Client: The target is a two-component response regulator from Erythrobacteraceae: MKRIMVVDDEALVLFDLVMTVEDLGYEVFCDSISVPDALECLGDDCPDAALLDIDVGGTLVWPLARVLKERGCPIAFVSANGAHQELKGEFADAGFIDKPASSDQIGMTLERLLGTAQVEPQAIAARA

The starting minibinder has 63 residues: SDREEERRERMPNAIFDQLGITDPAERERYKAEVAPNVDENGRRLTFRELVDRFLEVLAENLQ

Computed backbone of the complex, before any changes:
């Protein structure tokens, strides 16, 4: 099962993301309302993908995003503000979803990030 | 998992914080209305079911 990290400082948005990701058949291994808590939960691990708000309670998500990128974790940002310079340079290859994010947008983005637009390996094994 | 249990434990207080509900007695009453976290057959609620039940309790008391 693919393991997803989610970060958003608004609890209602965060838990809606968690439920949406779980409804799509993924596991949420970490969910956090702050960058420091996200880094603590992440530890030395590497999720299969991450959905990150950019402005997390007045703290920009870049330190966490850099750690994830260094570990090879694909990232999509879920934000109301797509004007950050980092999205054009350092994180130009990251996904981006405008808030409010629909379940369809999240699903399509995760399939692309995970490289599973066709079929997940575990899903094939379960059907066999 | 320990992370799933920790999330369920954090959920009410995180939502209370966002909504500005600070009274400890009020918080405990809402948590008690949702407990136990099981359905009518003793099956543990999913996280979605738990969140939905909690939000229903809040909506009934904010009228």
């Amino acid at each position: 099962m693919k393991r997803i990290m989610v970060v958003d400082d608004e609890a209602l948005v965060l838990f809606d993301l968690v439920m949406t990701v779980e409804d799509l058949g993924y596991e949420v291994f970490c969910d956090s309302i702050s960058v420091p808590d996200a880094l603590e939960c992440l530890g030395d691990d590497c999720p299969d993908a991450a959905l990150l708000d950019i402005d997390v309670g007045g703290t920009l998500v870049w330190p966490l995003a850099r750690v994830l990128k260094e570990r090879g974790c694909p990232i999509a940002f879920v934000s109301a503000n797509g004007a950050h310079q980092e999205l054009k340079g350092e994180f130009a290859d990251a996904g981006f979803i405008d808030k409010p994010a629909s379940s369809d947008q999240i699903g399509m983005t995760l399939e692309r990030l995970l490289g599973t637009a066709q079929v997940e390996p575990q899903a094939i094994a379960a059907r066999a | 998992s320990d992370r799933e249990e920790e999330r369920r434990e954090r959920m009410p207080n995180a939502i209370f914080d966002q909504l500005g509900i600070t009274d400890p007695a009020e918080r405990e009453r809402y948590k008690a209305e949702v407990a136990p976290n099981v359905d009518e057959n003793g099956r543990r609620l999913t996280f979605r079911e738990l969140v939905d039940r909690f939000l229903e309790v809040l909506a009934e008391n904010l009228q």

How does it sit?

Consultant: Every structure and binding outcome here is computed, not measured. The binder's first and third helices cover a hydrophobic patch formed by target Leu12, Phe15, Val18 and Met19. Around it, binder arginines pair with target Glu22, Asp23 and Asp31.

Client: The first candidate changes Ile15 to Leu, Phe47 to Leu and Leu55 to Gln. Together, the originals span that patch.

Consultant: Predicted affinity decreases sharply, and no reliable pose emerges. Losing an aromatic ring while adding polarity probably spoils the packing.

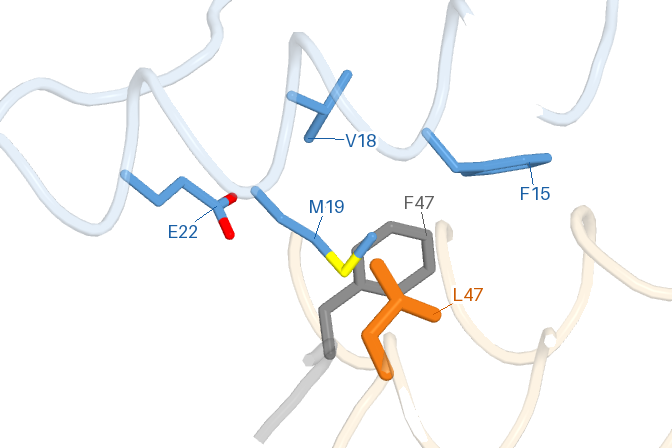
Phe47 to Leu, old side chain gray and new orange, with target Phe15, Val18, Met19 and Glu22 in blue. The close-ups each come from a single predicted structure, whose polar contacts are dashed; only those that persist from model to model count as bonds in the text.

Client: What about Gln18 to Asp with Phe47 to Met? Gln18 hydrogen-bonds to the backbone of target Ala11 and Leu12; Phe47 touches target Phe15, Val18 and Met19.

Consultant: The modelled interaction gets much weaker, with no dependable placement. Aspartate may be too short to reach that backbone, though either substitution could be responsible.

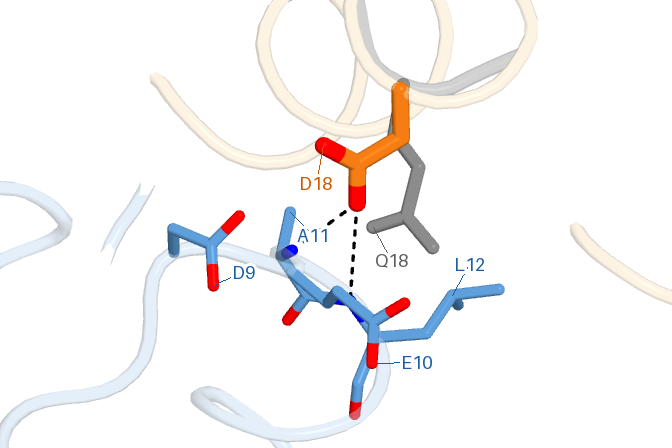
Gln18 to Asp, near target Glu10, Ala11 and Leu12.

Client: And Arg3 to Val alone? This first-helix arginine bonds with target Asp31 and touches Cys41.

Consultant: Predicted affinity increases, making this the baseline. Val3 rests against target Phe29. A small hydrophobic contact may be worth more than another charge at Asp31, which binder Arg7 and Arg10 already engage.

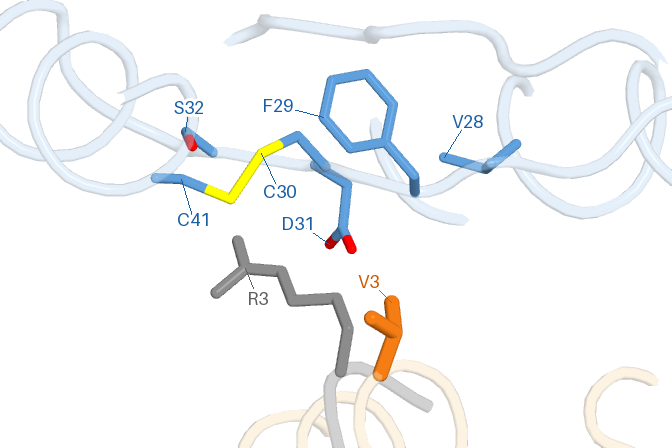
Arg3 to Val, near target Phe29, Asp31 and Cys41.

Client: Next come Asn37 to Asp, in a loop without steady target contact, and Val51 to Phe, where third-helix valine grazes target Met19.

Consultant: The modelled interaction gets stronger, and both substitutions join the baseline. Phe51 reaches target Leu12, Phe15 and Met19, while binder Asp37 stays unengaged. Fuller coverage of the patch is the likely reason, though neither change is isolated.

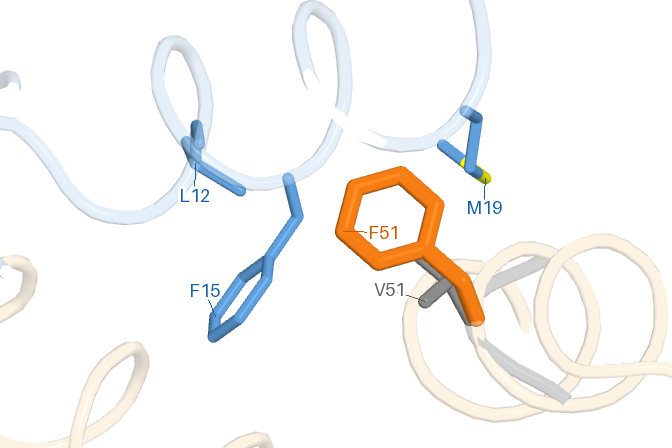
Val51 to Phe, near target Leu12, Phe15 and Met19.

Client: How does Ala14 to Tyr fare? The alanine touches target Phe15.

Consultant: Predicted affinity is essentially unchanged, so the baseline stays. Tyr14 adds target Ile33, but binder Ile15 loses target Phe15 and binder Gln18 stops packing against target Leu12, perhaps cancelling the gain.

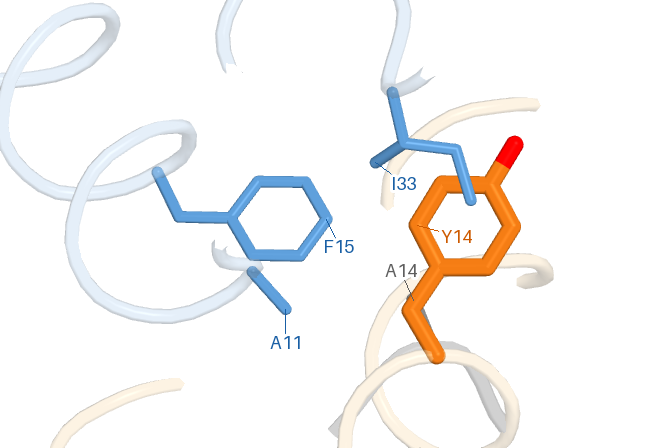
Ala14 to Tyr, near target Ala11, Phe15 and Ile33.

Client: Consider Arg7 to His with Phe51 to Tyr. Arg7 bridges target Glu22 and Asp31, touches Phe15 and Val18, and bonds to Val28's backbone; Phe51 covers the patch.

Consultant: There is a large decrease in predicted affinity. His7 hydrogen-bonds to both acids but loses the salt bridges, Phe15 and Val28. Tyr51 keeps its packing and bonds to target Leu12's backbone, so the shorter, mostly neutral histidine seems the likelier cause.

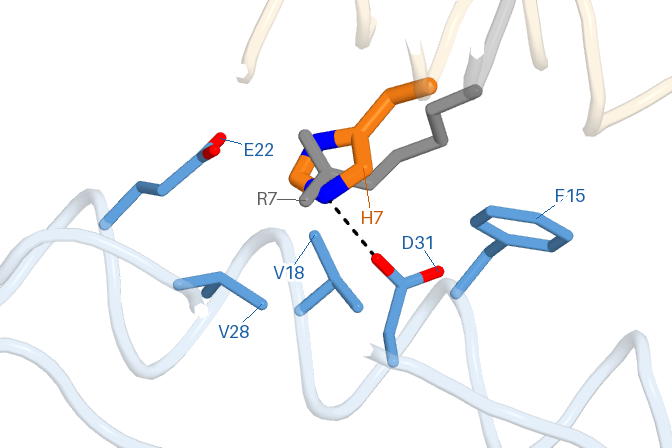
Arg7 to His, near target Val18, Glu22 and Asp31.

Client: What of Arg10 to Lys, Gln18 to Leu and Phe51 to Asp? These hold the target's Asp31, backbone and hydrophobic patch, respectively.

Consultant: The modelled interaction gets far weaker, leaving the pose uncertain. Leucine's side chain cannot hydrogen-bond, and burying aspartate in the patch is probably costly.

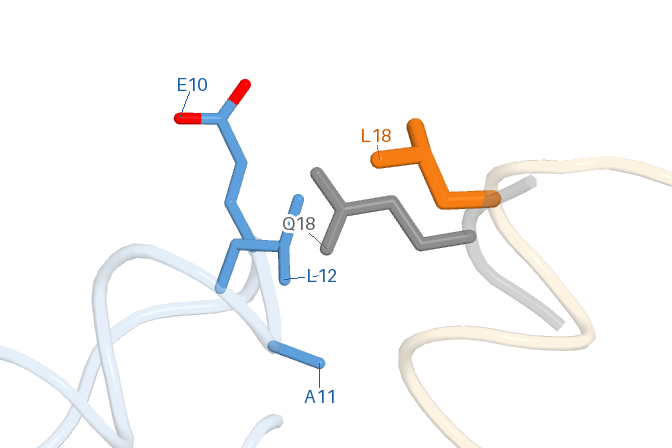
Gln18 to Leu, laid onto the earlier pose beside target Glu10, Ala11 and Leu12.

Client: Then Gln18 to Ser, Phe47 to Asp and Val57 to Ile? Gln18 grips the target backbone, Phe47 meets target Phe15 and Met19, and Val57 has no regular partner.

Consultant: Predicted affinity decreases steeply. Ser18 only brushes target Ala11, Asp47 lies near target Glu22, and Ile57 remains unengaged. Lost reach, lost packing and charge repulsion could all contribute.

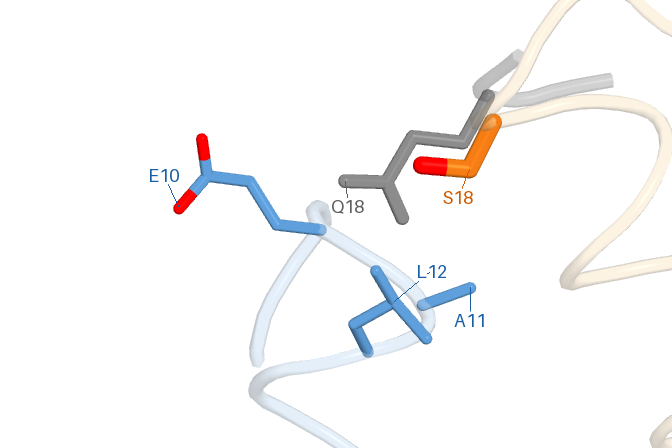
Gln18 to Ser, near target Glu10, Ala11 and Leu12.

Client: Another candidate has Arg7 to Tyr, Phe51 to Tyr and Leu55 to Ile. Arg7 pairs with the target's acids, Phe51 covers the patch, and Leu55 touches target Leu12.

Consultant: This makes the modelled interaction much weaker. No trustworthy pose is available to explain it, but losing Arg7's charge is again a plausible cause.

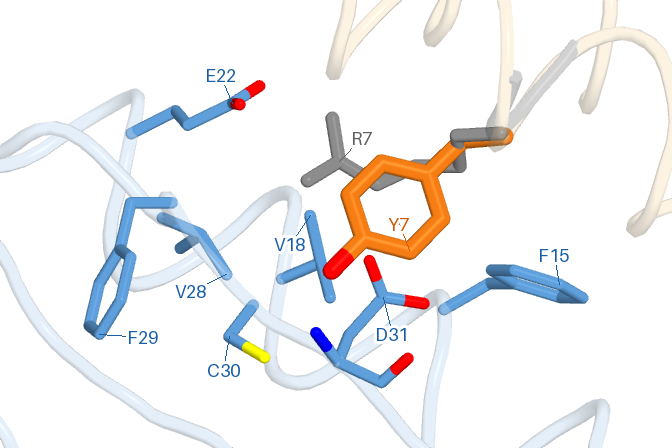
Arg7 to Tyr, laid onto the earlier pose beside target Phe15, Glu22 and Asp31.

Client: Suppose Ala14 to Tyr comes with Glu49 to Gln? Ala14 meets target Phe15; Glu49 makes no lasting contact.

Consultant: Predicted affinity holds about level, and neither is kept. Tyr14 again adds target Ile33, seemingly offset by lost contacts from binder Ile15 and Gln18, whose backbone bond shifts from target Leu12 to Asp9. Gln49 stays unengaged.

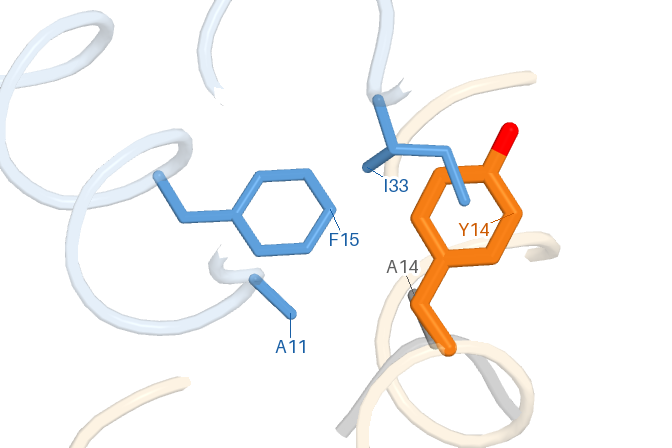
Ala14 to Tyr, beside target Ala11, Phe15 and Ile33.

Client: And Arg10 to Thr, Ala14 to Leu and Gln18 to Phe? The originals contact target Asp31, Phe15 and the Ala11–Leu12 backbone, respectively.

Consultant: Predicted affinity decreases greatly. Binder Leu14 reaches target Ile33 and binder Phe18 lies against target Glu10 and Leu12, but the salt bridge and backbone bonds vanish. Packing apparently cannot replace them.

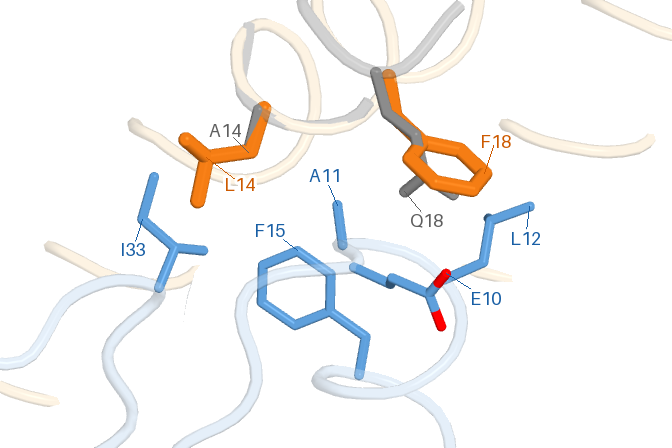
Gln18 to Phe and Ala14 to Leu, near target Glu10, Leu12, Phe15 and Ile33.

Client: What happens with Met11 to Arg and Phe47 to Asn? Both originals lean on target Phe15.

Consultant: A far weaker modelled interaction results, without a convincing pose. Polar side chains probably suit that aromatic surface poorly.

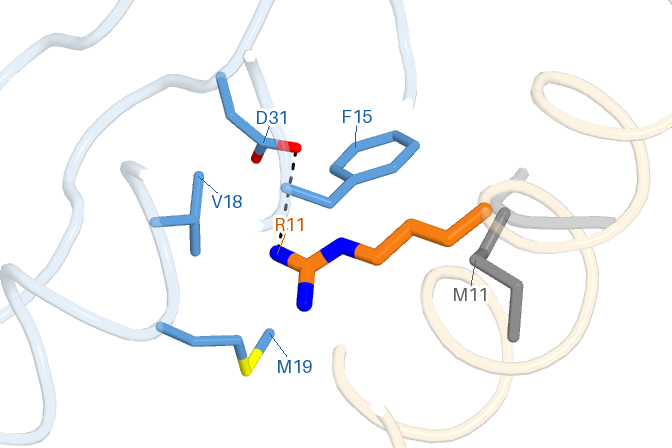
Met11 to Arg, near target Phe15, Val18 and Met19.

Client: Now take Glu4 to Arg, Ala14 to Tyr and Glu56 to Gln. Only Ala14 has a steady partner, target Phe15.

Consultant: Predicted affinity increases, and all three enter the baseline. Arg4 forms a salt bridge with target Glu22, Tyr14 adds target Ile33, and Gln56 stays unengaged. Since Tyr14 alone makes little difference, the new bridge and reduced negative charge likely help against this acidic target.

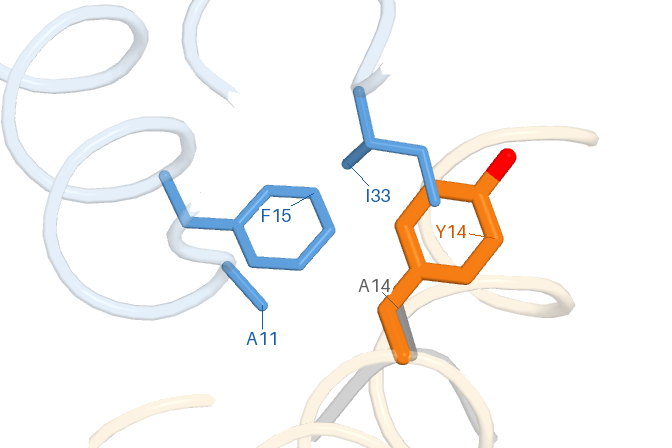
Ala14 to Tyr, with target Ala11, Phe15 and Ile33.

Client: How about Gln18 to Leu with Arg48 to Glu? Gln18 bonds to the target backbone; Arg48 touches target Met19 and pairs with Asp23.

Consultant: The modelled interaction gets much weaker, and the binder sits differently. Leu18 meets target Ala11, Leu14 and Ile33, while Glu48 finds no stable partner. The lost polar contacts may have helped orient the helices.

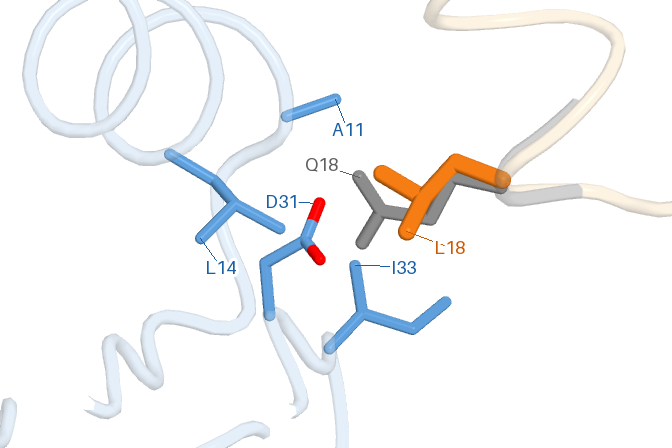
Gln18 to Leu, with the old binder laid onto the new pose near target Ala11, Leu14 and Ile33.

Client: And Tyr14 to Ala with Glu33 to Gln? Tyr14 touches target Phe15 and Ile33; second-helix Glu33 has no consistent contact.

Consultant: Predicted affinity stays about the same, so the baseline stands. Ala14 gives up target Ile33 while binder Ile15 regains target Phe15, again suggesting an even trade.

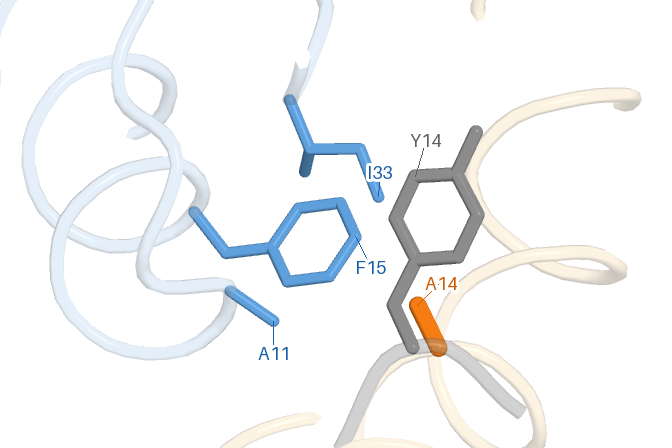
Tyr14 to Ala, near target Ala11, Phe15 and Ile33.

Client: What follows from Val3 to Arg, Arg4 to Glu and Gln18 to Glu? They currently engage target Phe29, Glu22 and the Ala11–Leu12 backbone.

Consultant: The modelled interaction gets weaker. Arg3 pairs with target Asp31 and Asp37, but Glu4 loses target Glu22, and Glu18 keeps only the backbone bond to target Ala11. Undoing earlier gains probably contributes.

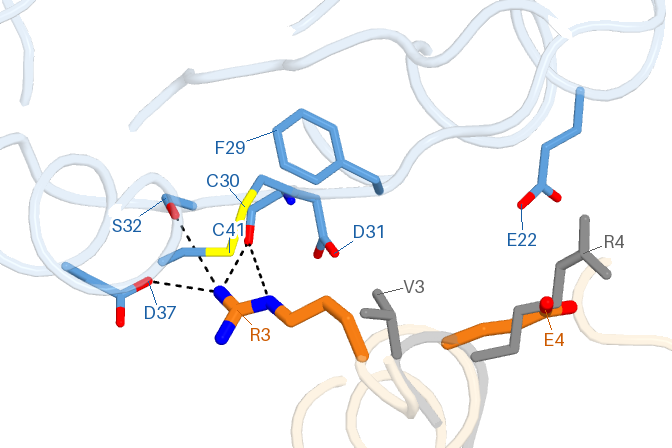
Val3 to Arg and Arg4 to Glu, near target Glu22, Phe29, Asp31 and Asp37.

Client: What about Val3 to Met and Arg10 to Glu, whose present partners are target Phe29 and Asp31?

Consultant: Predicted affinity decreases sharply. Met3 shifts to target Cys41, Glu10 loses Asp31, and binder Arg4 loses its bridge too. An acid facing this acidic surface is the likely problem.

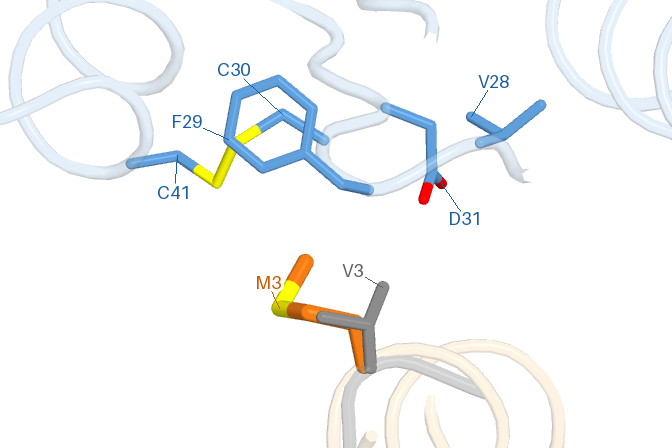
Val3 to Met, near target Phe29 and Cys41.

Client: And Arg10 to Lys with Asn13 to Asp? Arg10 pairs with target Asp31; Asn13 lacks a steady partner.

Consultant: The modelled interaction is about as strong as before, and the baseline remains. Lys10 only skims Asp31 and Asp13 stays unengaged, so positive charge at position 10 may matter more than a tight bridge.

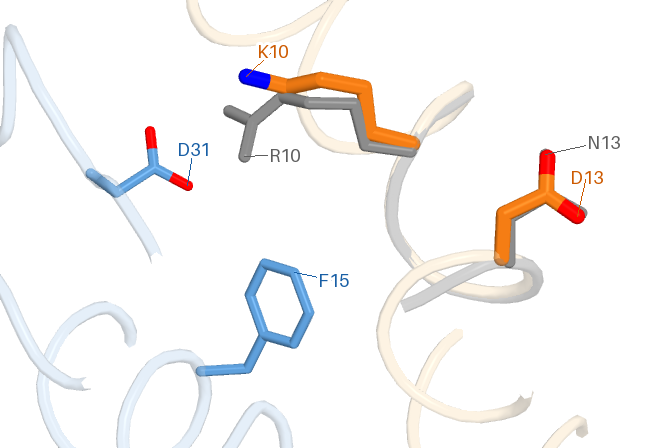
Arg10 to Lys and Asn13 to Asp, near target Phe15 and Asp31.

Client: Which design comes out best?

Consultant: The one carrying Val3, Arg4, Tyr14, Asp37, Phe51 and Gln56, with a confidently modelled interface and predicted affinity far above the start: SDVREERRERMPNYIFDQLGITDPAERERYKAEVAPDVDENGRRLTFRELFDRFLQVLAENLQ

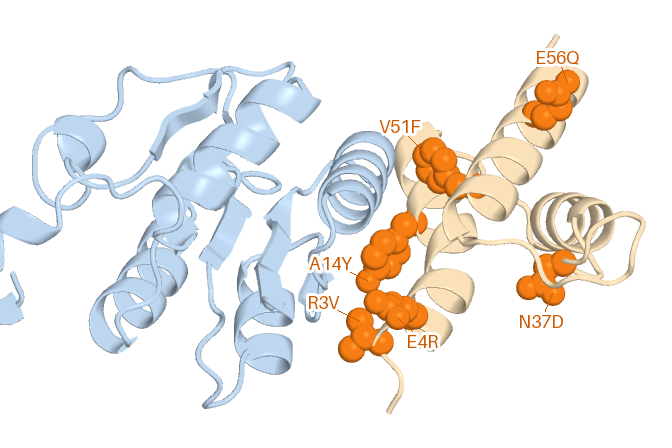
The final complex, target pale blue and binder pale orange, with side chains that differ from the start as orange spheres.

Client: So what does this target want?

Consultant: The predictions favor hydrophobic cover over target Leu12, Phe15 and Met19, supplied by binder Met11, Ile15, Leu55 and the rings of Phe47 and Phe51, plus a small valine at position 3 against target Phe29. Around that, they favor binder Arg4, Arg7, Arg48 and arginine or lysine at position 10, facing target Glu22, Asp23 and Asp31, with binder Gln18 hydrogen-bonding to the target backbone. Position 14 accepts alanine or tyrosine.

They argue against charged or small polar residues on the patch, acids facing the target's acids, and replacing binder Arg7, Gln18 or Phe47, though those warnings come from combined substitutions.